# Antibody mutations at the surface of a bacterial nitroreductase

Our target was a bacterial protein of the nitroreductase family, and our binder was an antibody Fv. The site was a stretch of helix and loop, mixing exposed rings with polar and charged side chains. Every structure and binding effect here was computed, and none was measured.

Target sequence: MDYFEAVKNRYSCYAITGKSTVGDGRLKELLDDAVSCVPSSFNSHSSRLVLLLRGGHETLWDIVLEALRPMVPEEKFPNTEKKIGSFAAGYGTVLFYEDQEIVRGLQEQYPLYSENFPLWAEQGSAMLQYIVWTGLEAEGMGASLQHYNPLIDRATAAAFGIPEHWKLIAQMPFGIPAEEPERSLREENAEWVRVVEESGTV

Starting antibody: VH: EVQLEESGPELVKPGASVKISCKASGYTSTSNLINWLRQKPGQGLEWIGWVNKSSTVINEKFKDKATLTADTSSSIVYMHLSSLTSDDNAVYFCTRATFDALLAYWGEGTLLTVSS VL: DILMTQTPLSLPVSLGDQASISCRSSQSLLDEMGDDLLEWYLQKPGQSPTLLIYKASNRASGVPDRFSGSGSGTDFTLKISRVEAEDLGVYYCFQAVGKQLTFGAGTKLEVK

The two are predicted to dock like this:
Amino acid sequence: MDYFEAVKNRYSCYAITGKSTVGDGRLKELLDDAVSCVPSSFNSHSSRLVLLLRGGHETLWDIVLEALRPMVPEEKFPNTEKKIGSFAAGYGTVLFYEDQEIVRGLQEQYPLYSENFPLWAEQGSAMLQYIVWTGLEAEGMGASLQHYNPLIDRATAAAFGIPEHWKLIAQMPFGIPAEEPERSLREENAEWVRVVEESGTV
Amino acid sequence: EVQLEESGPELVKPGASVKISCKASGYTSTSNLINWLRQKPGQGLEWIGWVNKSSTVINEKFKDKATLTADTSSSIVYMHLSSLTSDDNAVYFCTRATFDALLAYWGEGTLLTVSS
Amino acid sequence: DILMTQTPLSLPVSLGDQASISCRSSQSLLDEMGDDLLEWYLQKPGQSPTLLIYKASNRASGVPDRFSGSGSGTDFTLKISRVEAEDLGVYYCFQAVGKQLTFGAGTKLEVK
């Protein structure tokens, strides 16, 4: 698939099924390629991925639902159940982490950039999230980006043996889309990109 | 406008401890990283350590002498010096980093005199 | 620890002369962004040090253009094209790389 074809086709797909277009081995390869190719500040390789399938995937969304129960009014909780259920109906979930021991090490090594390294790690994770998302799109899969962290961090770490120094950044449930996307035209705005060929003011 | 305000001169007895403060202003335009340095009479500059919101790094030479802390609610940084002797007689500077330079802004210095 | 070696330790000049101060580090100060994390400071008599040069070659705000920094890696130079009376004092180089930050011993710029 052409690069910009995947970029233009990628959308937030919330209605996903428990089916995959590819085998689990291919999913692992996609994630390995993504994490090995993504740039990182100071070549730190601070990003970590966890692929949750079957029982692991189901356990994650149970954790999320139970964490939300005390935070959502009883009369609105059925809508929350439906939303979380739609993610749980997917084939799997990718968890995105940043290794905080690496980040802290860089802060100590380069104090001039001590306030930058946490931000640059988040930006690196964002690039990795986009690579994985477009990669899943290129394989015919729908996905969405979720942020139930930090609410679920402790329970998730206990359930899957996540090191304490890994910071959960995002969750990406995925699977074959349940329905064809209703696509609108991409928004365009002349102010979003400026071309400056010479410095100065008018 | 004053950007780093250090606490005033200290006269202390041998064996005592002292806590020197540094109040930073202009936070929104600069880094939260504060360094501490000392300069003994007629001598050069020595780096003691730095502190920010989340981390502290101390020069190994000073690990049993100096402790750096930050009050995250007030933009004040402290240096605690323990077991003082006349070898600790010096001017102690705090500095504030920017993205460009680690010691970009300097306080006026705190004179510490340890006498019997 | 990164050792910083300044030469000379004392530099007598006549006003109007060019001055040149060397700073060498035991390890490269170059970071992954291509910047040399070397800073130059001037301490005038009775005053706090002030920043002159950051990242080896960039003048701090308000520093006259007669000051210039150069070098890369381990070998750095501060030059003053025409020394003025207000330039007298002690010059320090400082490295901002690693867990243990260090100064050079200082170079005293003084009138002959």
């Amino acid at each position: 698939m052409d690069y910009f074809e995947a970029v233009k086709n990628r959308y937030s797909c919330y209605a996903i099924t428990g089916k995959s277009t590819v085998g689990d081995g291919r999913l692992k390869e996609l994630l390995d390629d993504a994490v090995s190719c993504v740039p990182s500040s100071f070549n730190s390789h601070s990003s970590r991925l966890v692929l949750l399938l079957r029982g692991g995937h189901e356990t994650l969304w149970d954790i999320v639902l139970e964490a939300l129960r005390p935070m959502v009014p009883e009369e609105k909780f059925p809508n929350t159940e439906k939303k979380i259920g739609s993610f749980a109906a997917g084939y799997g979930t990718v968890l995105f982490y940043e290794d905080q021991e690496i980040v802290r090490g860089l802060q100590e090594q380069y104090p001039l950039y001590s306030e930058n390294f946490p931000l640059w790690a988040e930006q690196g994770s964002a690039m990795l999230q986009y690579i994985v998302w477009t990669g899943l799109e290129a394989e015919g899969m729908g996905a969405s980006l979720q942020h139930y962290n930090p609410l679920i961090d402790r329970a998730t770490a206990a359930a899957f043996g996540i090191p304490e120094h890994w910071k959960l950044i995002a969750q990406m449930p995925f699977g074959i889309p349940a329905e064809e996307p209703e696509r609108s035209l991409r928004e365009e705005n002349a102010e979003w990109v400026r071309v400056v060929e010479e410095s100065g003011t008018v | 406008e004053v950007q780093l305000e250090e606490s005033g001169p200290e006269l202390v007895k041998p064996g005592a401890s002292v806590k020197i403060s540094c109040k930073a202003s202009g936070y929104t335009s600069t880094s939260n990283l504060i360094n501490w340095l000392r300069q003994k009479p007629g001598q050069g500059l020595e780096w003691i350590g730095w502190v920010n919101k989340s981390s502290t790094v101390i020069n190994e030479k000073f690990k049993d002498k100096a402790t750096l802390t930050a009050d995250t609610s007030s933009s004040i940084v402290y240096m605690h010096l323990s077991s003082l002797t006349s070898d600790d007689n010096a001017v102690y500077f705090c500095t504030r980093a920017t993205f460009d330079a680690l010691l970009a802004y300097w306080g006026e210095g705190t004179l510490l005199t340890v006498s019997s | 620890d990164i050792l910083m070696t300044q030469t000379p330790l004392s530099l007598p000049v006549s006003l109007g002369d060019q001055a040149s101060i060397s700073c060498r580090s035991s390890q490269s100060l170059l970071d992954e962004m291509g910047d040399d994390l070397l800073e130059w400071y001037l301490q005038k008599p009775g005053q706090s040090p002030t920043l002159l040069i950051y990242k080896a070659s960039n003048r701090a705000s308000g520093v006259p253009d007669r000051f210039s920094g150069s070098g890369s890696g381990t070998d750095f130079t501060l030059k003053i094209s025409r020394v003025e009376a207000e330039d007298l004092g002690v010059y320090y180089c400082f490295q901002a790389v690693g867990k243990q930050l260090t100064f050079g011993a200082g170079t005293k710029l003084e009138v002959k």

Numbering runs sequentially along each chain. Antibody residues are marked heavy or light, and all others belong to the target.

At the start, heavy L33, W50 and L102 and light L101 surrounded P111, while light CDR1 covered F42, Y113 and W120. Hydrogen bonds reached Q109, Y113, S114 and E115, and a salt bridge reached E108.

## Step 1: light E32→P and light M33→L

This pair ranked better than the start and became the current lead. In light CDR1, proline kept glutamate's contact with F42 and added Y110. Leucine still lay against F42 and Y113, though it gave up W120. Compact nonpolar side chains plausibly suited these aromatic rings, but neither mutation was tested alone.

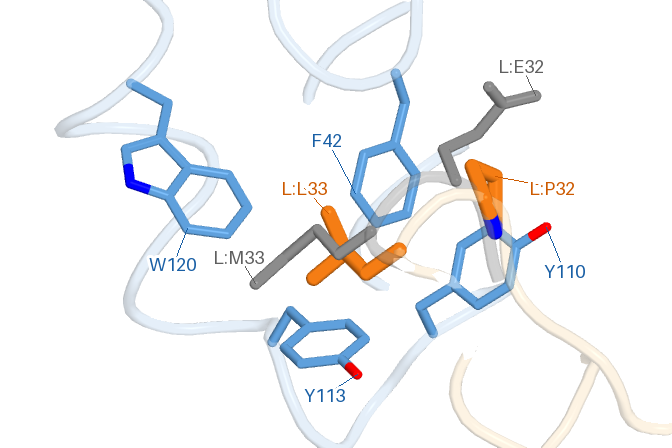
Light E32→P and M33→L are shown with F42, Y110, Y113 and W120, with old side chains gray, new ones orange and target residues blue. Each close-up shows one of several predicted models, with close polar atoms joined by dashes; only those that persist from model to model count as bonds in the text.

## Step 2: light D31→K and light K99→R

The design was predicted to bind far worse than the current lead. In light CDR3, arginine preserved the salt bridge to E108. Lysine at light 31, however, lost aspartate's contact and hydrogen bond with Y113. That made it the likelier cause, even though light D35 picked up a bond to that tyrosine.

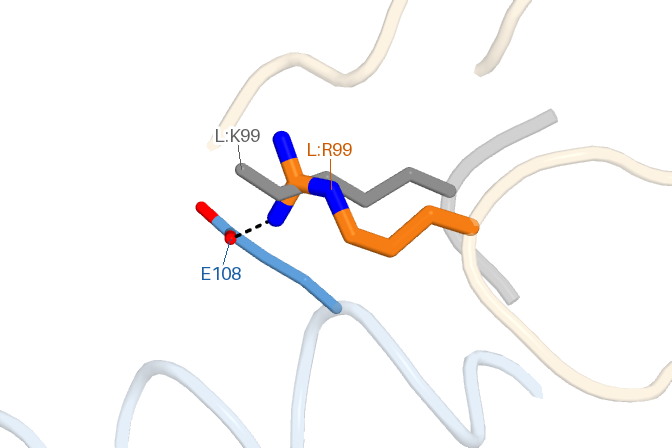
Light K99→R is shown beside E108.

## Step 3: heavy N32→K and heavy S55→Q

The ranking hardly moved, so the current lead stayed. In heavy CDR1, lysine kept the backbone hydrogen bond to E115 but lost asparagine's other bond. In heavy CDR2, glutamine settled against Q107, which serine had only grazed. The effects may have been small, or may have cancelled.

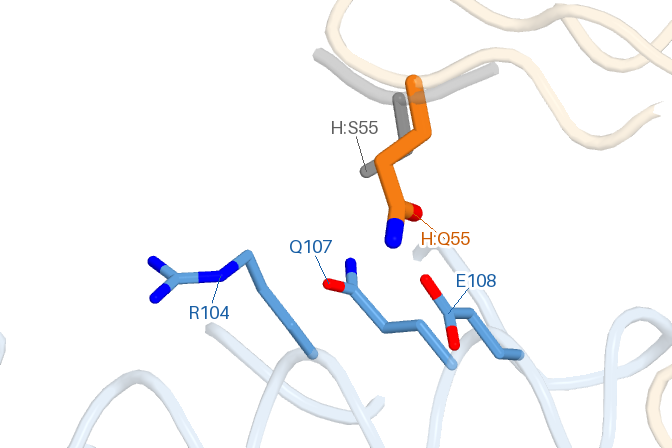
Heavy S55→Q is shown with R104, Q107 and E108.

## Step 4: heavy F99→K and light L37→P

These mutations ranked about level with the current lead and were not kept. Heavy 99, in CDR3, only brushed L112 with either side chain. Light 37 lost its contact with Y113, while new hydrogen bonds from heavy S54 to Q107 and light D35 to Y113 perhaps compensated.

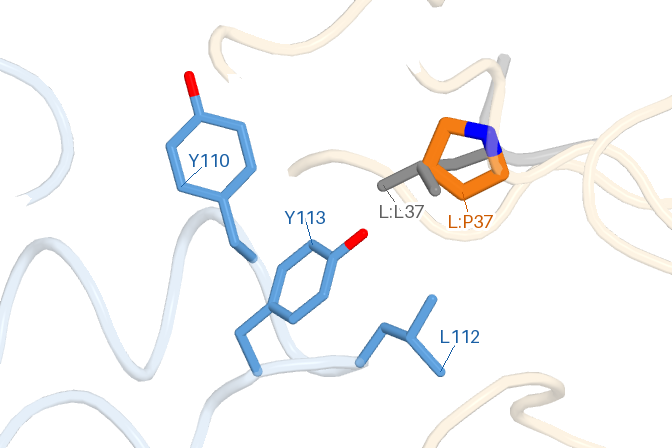
Light L37→P is shown near Y110, L112 and Y113.

## Step 5: heavy S31→D and light L37→A

Here the design ranked far worse. Aspartate put a negative charge beside E115, and both heavy N32's bonds to that glutamate disappeared. Alanine no longer reached Y113, and light D31 lost its hydrogen bond there. Since light L37 had just been replaced without an overall penalty, charge repulsion seemed the stronger explanation.

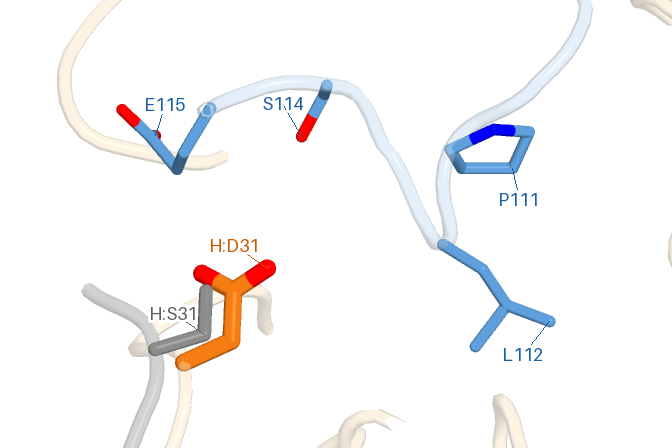
Heavy S31→D is shown with P111, L112, S114 and E115.

## Step 6: heavy S55→L and heavy F99→P

Predicted to bind better, this design became the current lead. Leucine reached across R104 and Q107 on the target helix, where serine had made only a glancing contact. Long polar side chains have carbon-rich stems that a leucine can cover. Proline remained marginal to L112, so the contacts pointed to leucine, although an effect on loop shape was also possible.

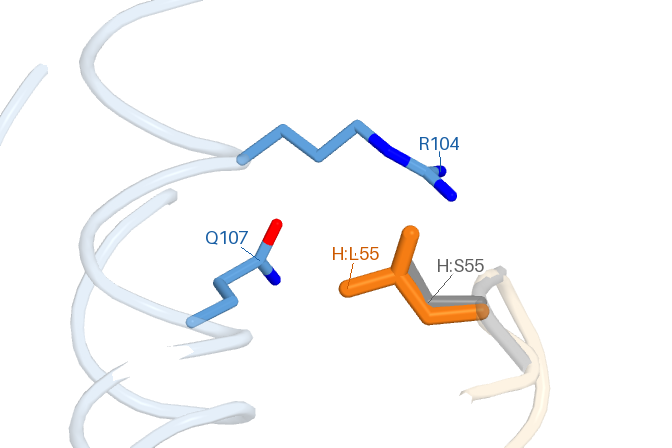
Heavy S55→L is shown against R104 and Q107.

## Step 7: heavy S54→E and heavy D100→E

The ranking was essentially unchanged, and neither mutation carried forward. Glutamate at heavy 54 gained a hydrogen bond to Q107, while heavy 100 still only skimmed L112. A surface hydrogen bond competes with water, which may be why this one brought no evident gain.

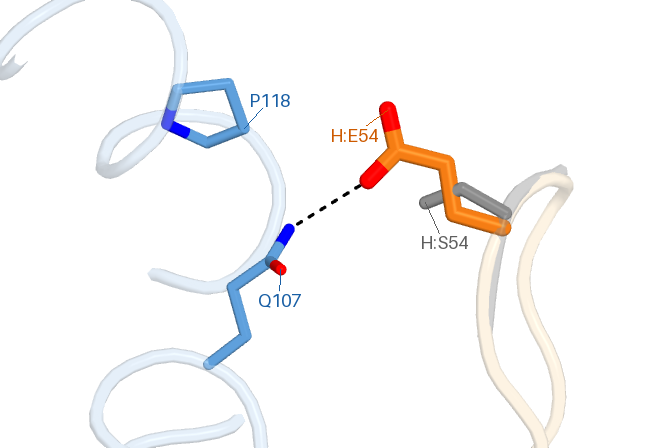
Heavy S54→E is shown with Q107 and P118.

## Step 8: heavy N52→P and light D31→G

This combination ranked far worse than the current lead. Proline lost asparagine's hydrogen bond to S114, and glycine lost both the bond to Y113 and close contact with the tyrosines. Neighboring light residues made new aromatic contacts, evidently without making up the difference. Either mutation could also have disturbed its loop.

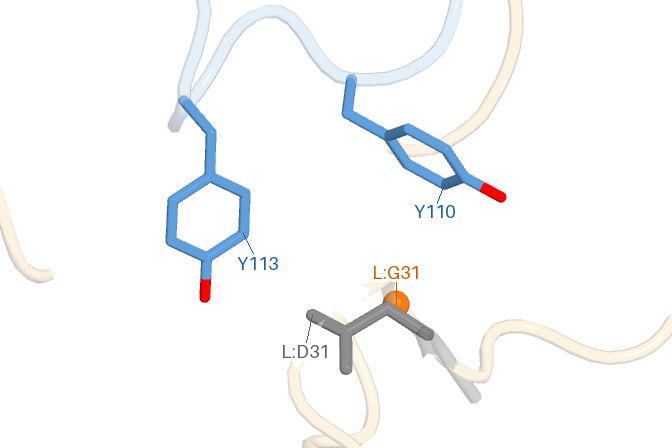
Light D31→G is shown beside Y110 and Y113.

## Step 9: heavy W50→F and light L33→S

With these smaller side chains, the antibody was predicted to bind worse. Phenylalanine still met P111, but heavy L33 no longer did. Serine lost Y113 and scarcely reached F42. Thinner nonpolar coverage of both patches probably contributed.

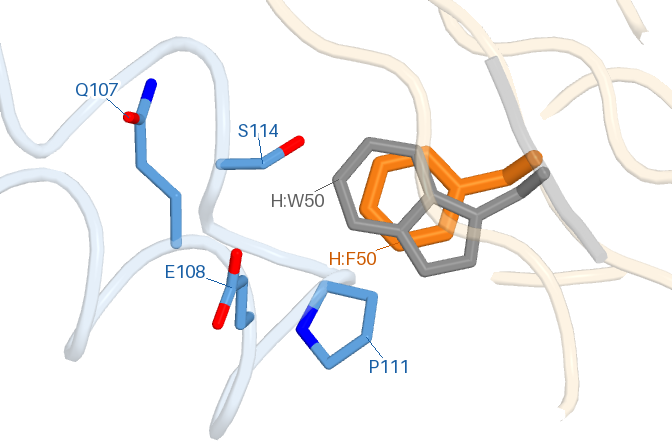
Heavy W50→F is shown with Q107, E108, P111 and S114.

## Step 10: heavy L55→A and light L37→V

The result ranked worse. Alanine was too short to reach R104 and Q107, supporting the idea that leucine mattered there. Valine gained contact with L112, but light G98 lost its backbone bond to Q109, so the cost could have been shared.

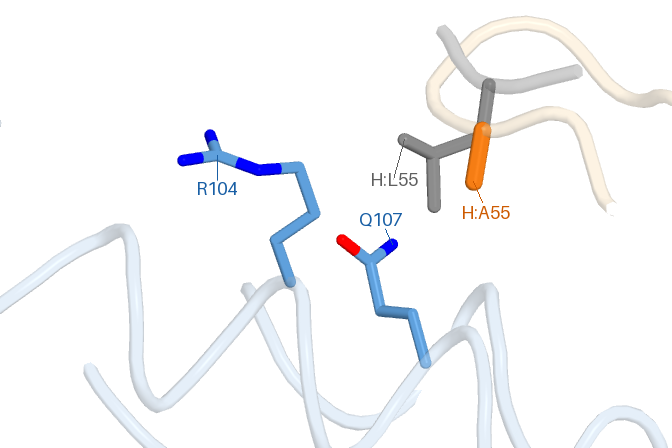
Heavy L55→A is shown with R104 and Q107.

## Step 11: heavy I58→Y and heavy D100→E

No clear change in ranking followed, and the current lead stood. Neither residue at heavy 58 made lasting contact with the target, and heavy 100 remained at the fringe of L112. The interface was largely indifferent to both.

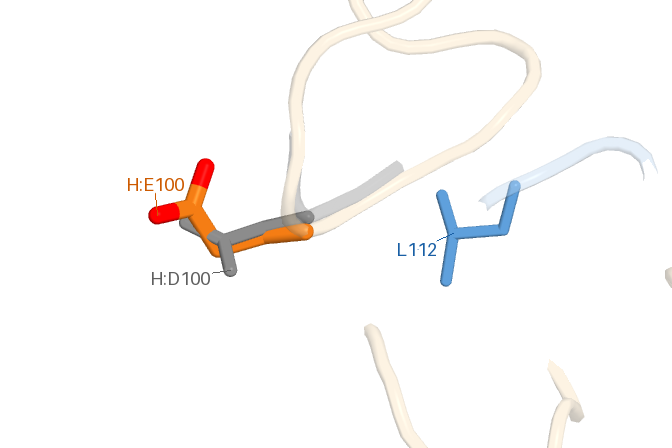
Heavy D100→E is shown near L112.

## Step 12: heavy L55→N and light D31→A

This pair was predicted to bind worse. Asparagine touched and hydrogen-bonded to Q107 but gave up R104. Alanine lost Y113 and kept only a faint contact with Y110. One new polar bond apparently could not repay those losses.

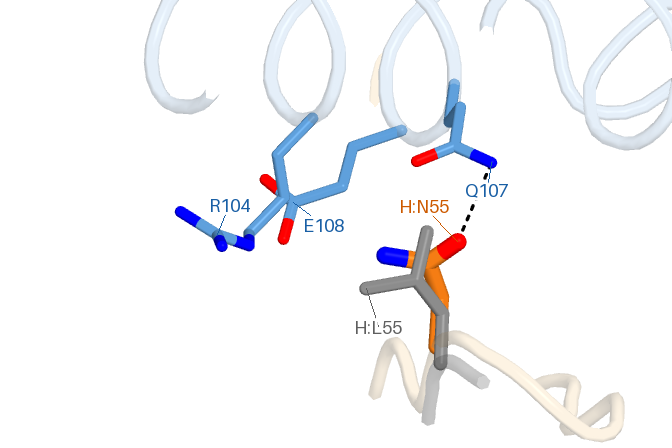
Heavy L55→N is shown with R104, Q107 and E108.

## Step 13: heavy L33→F and heavy S54→D

The design ranked much like the current lead and was set aside. Phenylalanine retained P111 and added S114, while aspartate bonded to Q107. Heavy N32 lost its bonds to E115, which either offset those gains or mattered little.

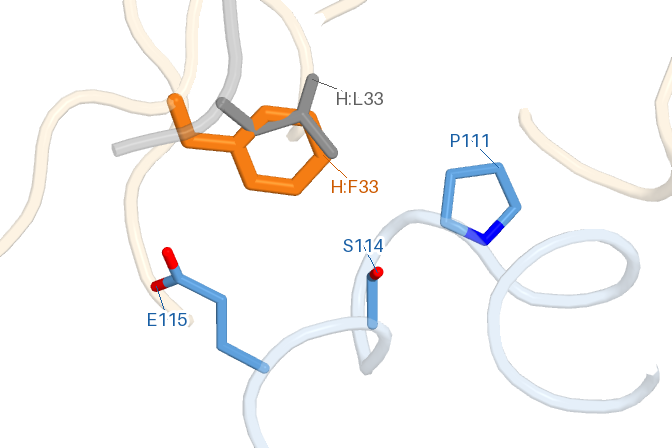
Heavy L33→F is shown with P111, S114 and E115.

## Step 14: heavy V57→I and light D31→Q

These mutations ranked worse, which the contacts did not explain. Isoleucine made firmer contact with E108, and glutamine kept both tyrosine contacts and the bond to Y113. Aspartate's charge or shorter reach may have mattered, or the isoleucine may have carried a cost.

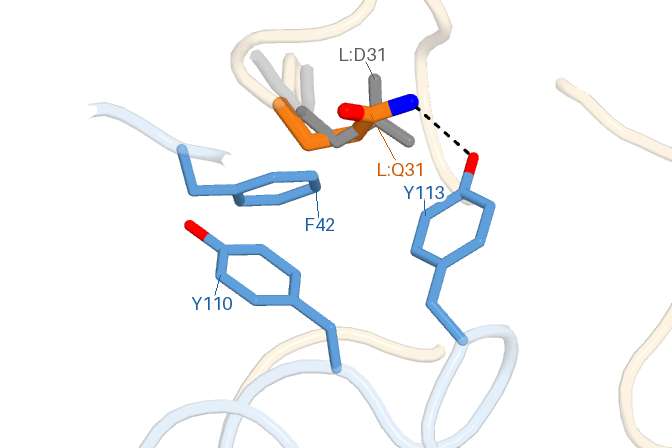
Light D31→Q is shown with F42, Y110 and Y113.

## Step 15: heavy L33→S and light D35→I

The antibody was predicted to bind worse than the current lead. Serine traded leucine's contact with P111 for a hydrogen bond to S114. Light 35 stayed peripheral to Y113, though light L33 lost that ring. Since phenylalanine had been tolerated at heavy 33, nonpolar bulk there seemed useful.

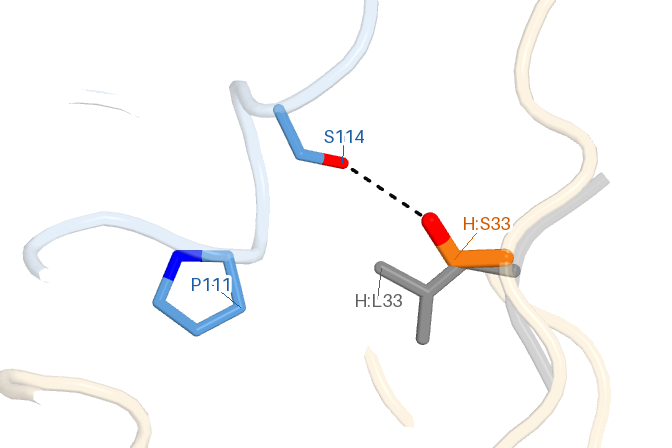
Heavy L33→S is shown with P111 and S114.

## Step 16: light A96→E and light K99→G

This light CDR3 pair ranked worse. Glycine removed the salt bridge and close contact with E108. Glutamate brought a charge to the edge of the Q109–L112 stretch without a firm partner. Both changes could have hurt.

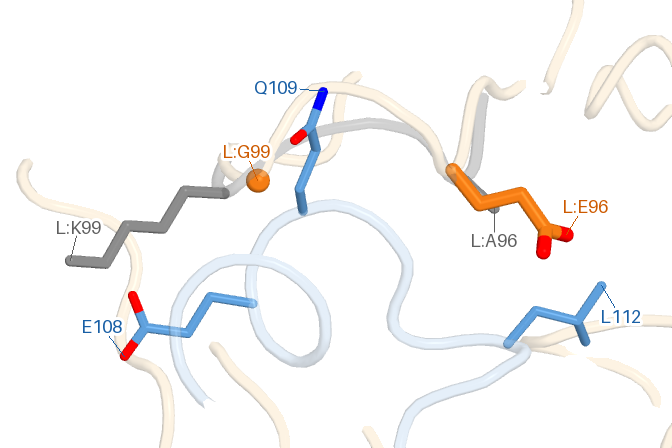
Light A96→E and K99→G are shown with E108, Q109 and L112.

## What this target wanted from a binder

The best design came from step 6 and carried light E32→P, light M33→L, heavy S55→L and heavy F99→P. It ranked better than the start, with moderate confidence in its predicted interface.

Final antibody: VH: EVQLEESGPELVKPGASVKISCKASGYTSTSNLINWLRQKPGQGLEWIGWVNKSLTVINEKFKDKATLTADTSSSIVYMHLSSLTSDDNAVYFCTRATPDALLAYWGEGTLLTVSS VL: DILMTQTPLSLPVSLGDQASISCRSSQSLLDPLGDDLLEWYLQKPGQSPTLLIYKASNRASGVPDRFSGSGSGTDFTLKISRVEAEDLGVYYCFQAVGKQLTFGAGTKLEVK

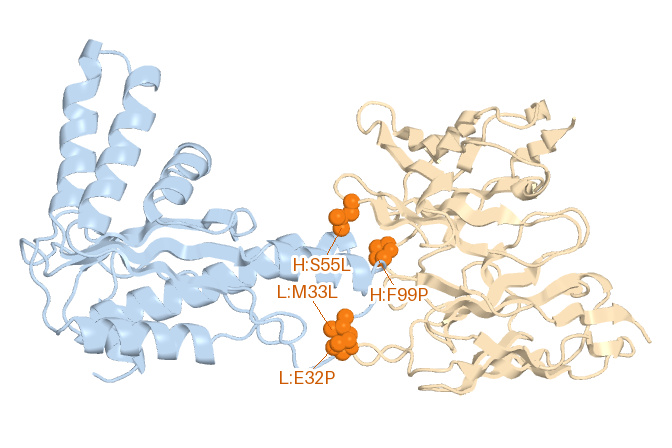
The final complex is shown with the target pale blue, the antibody pale orange and the mutated side chains as orange spheres.

The predictions favored nonpolar coverage in three places. Heavy L33, W50 and L102 and light L101 enclosed P111. Light P32 and L33 lay against the patch formed by F42, Y110 and Y113, and heavy L55 spanned R104 and Q107.

Around these, they favored keeping light D31 bonded to Y113, heavy N52 to S114, light G98's backbone to Q109, and light K99 paired with E108. Every design that replaced light D31 ranked worse, whereas heavy N32's bonds to E115 appeared more negotiable.

They argued against a negative charge at heavy 31, against shrinking the nonpolar contacts, and against trading those contacts for surface hydrogen bonds. Because mutations always came in pairs, each preference for a single position remained an inference.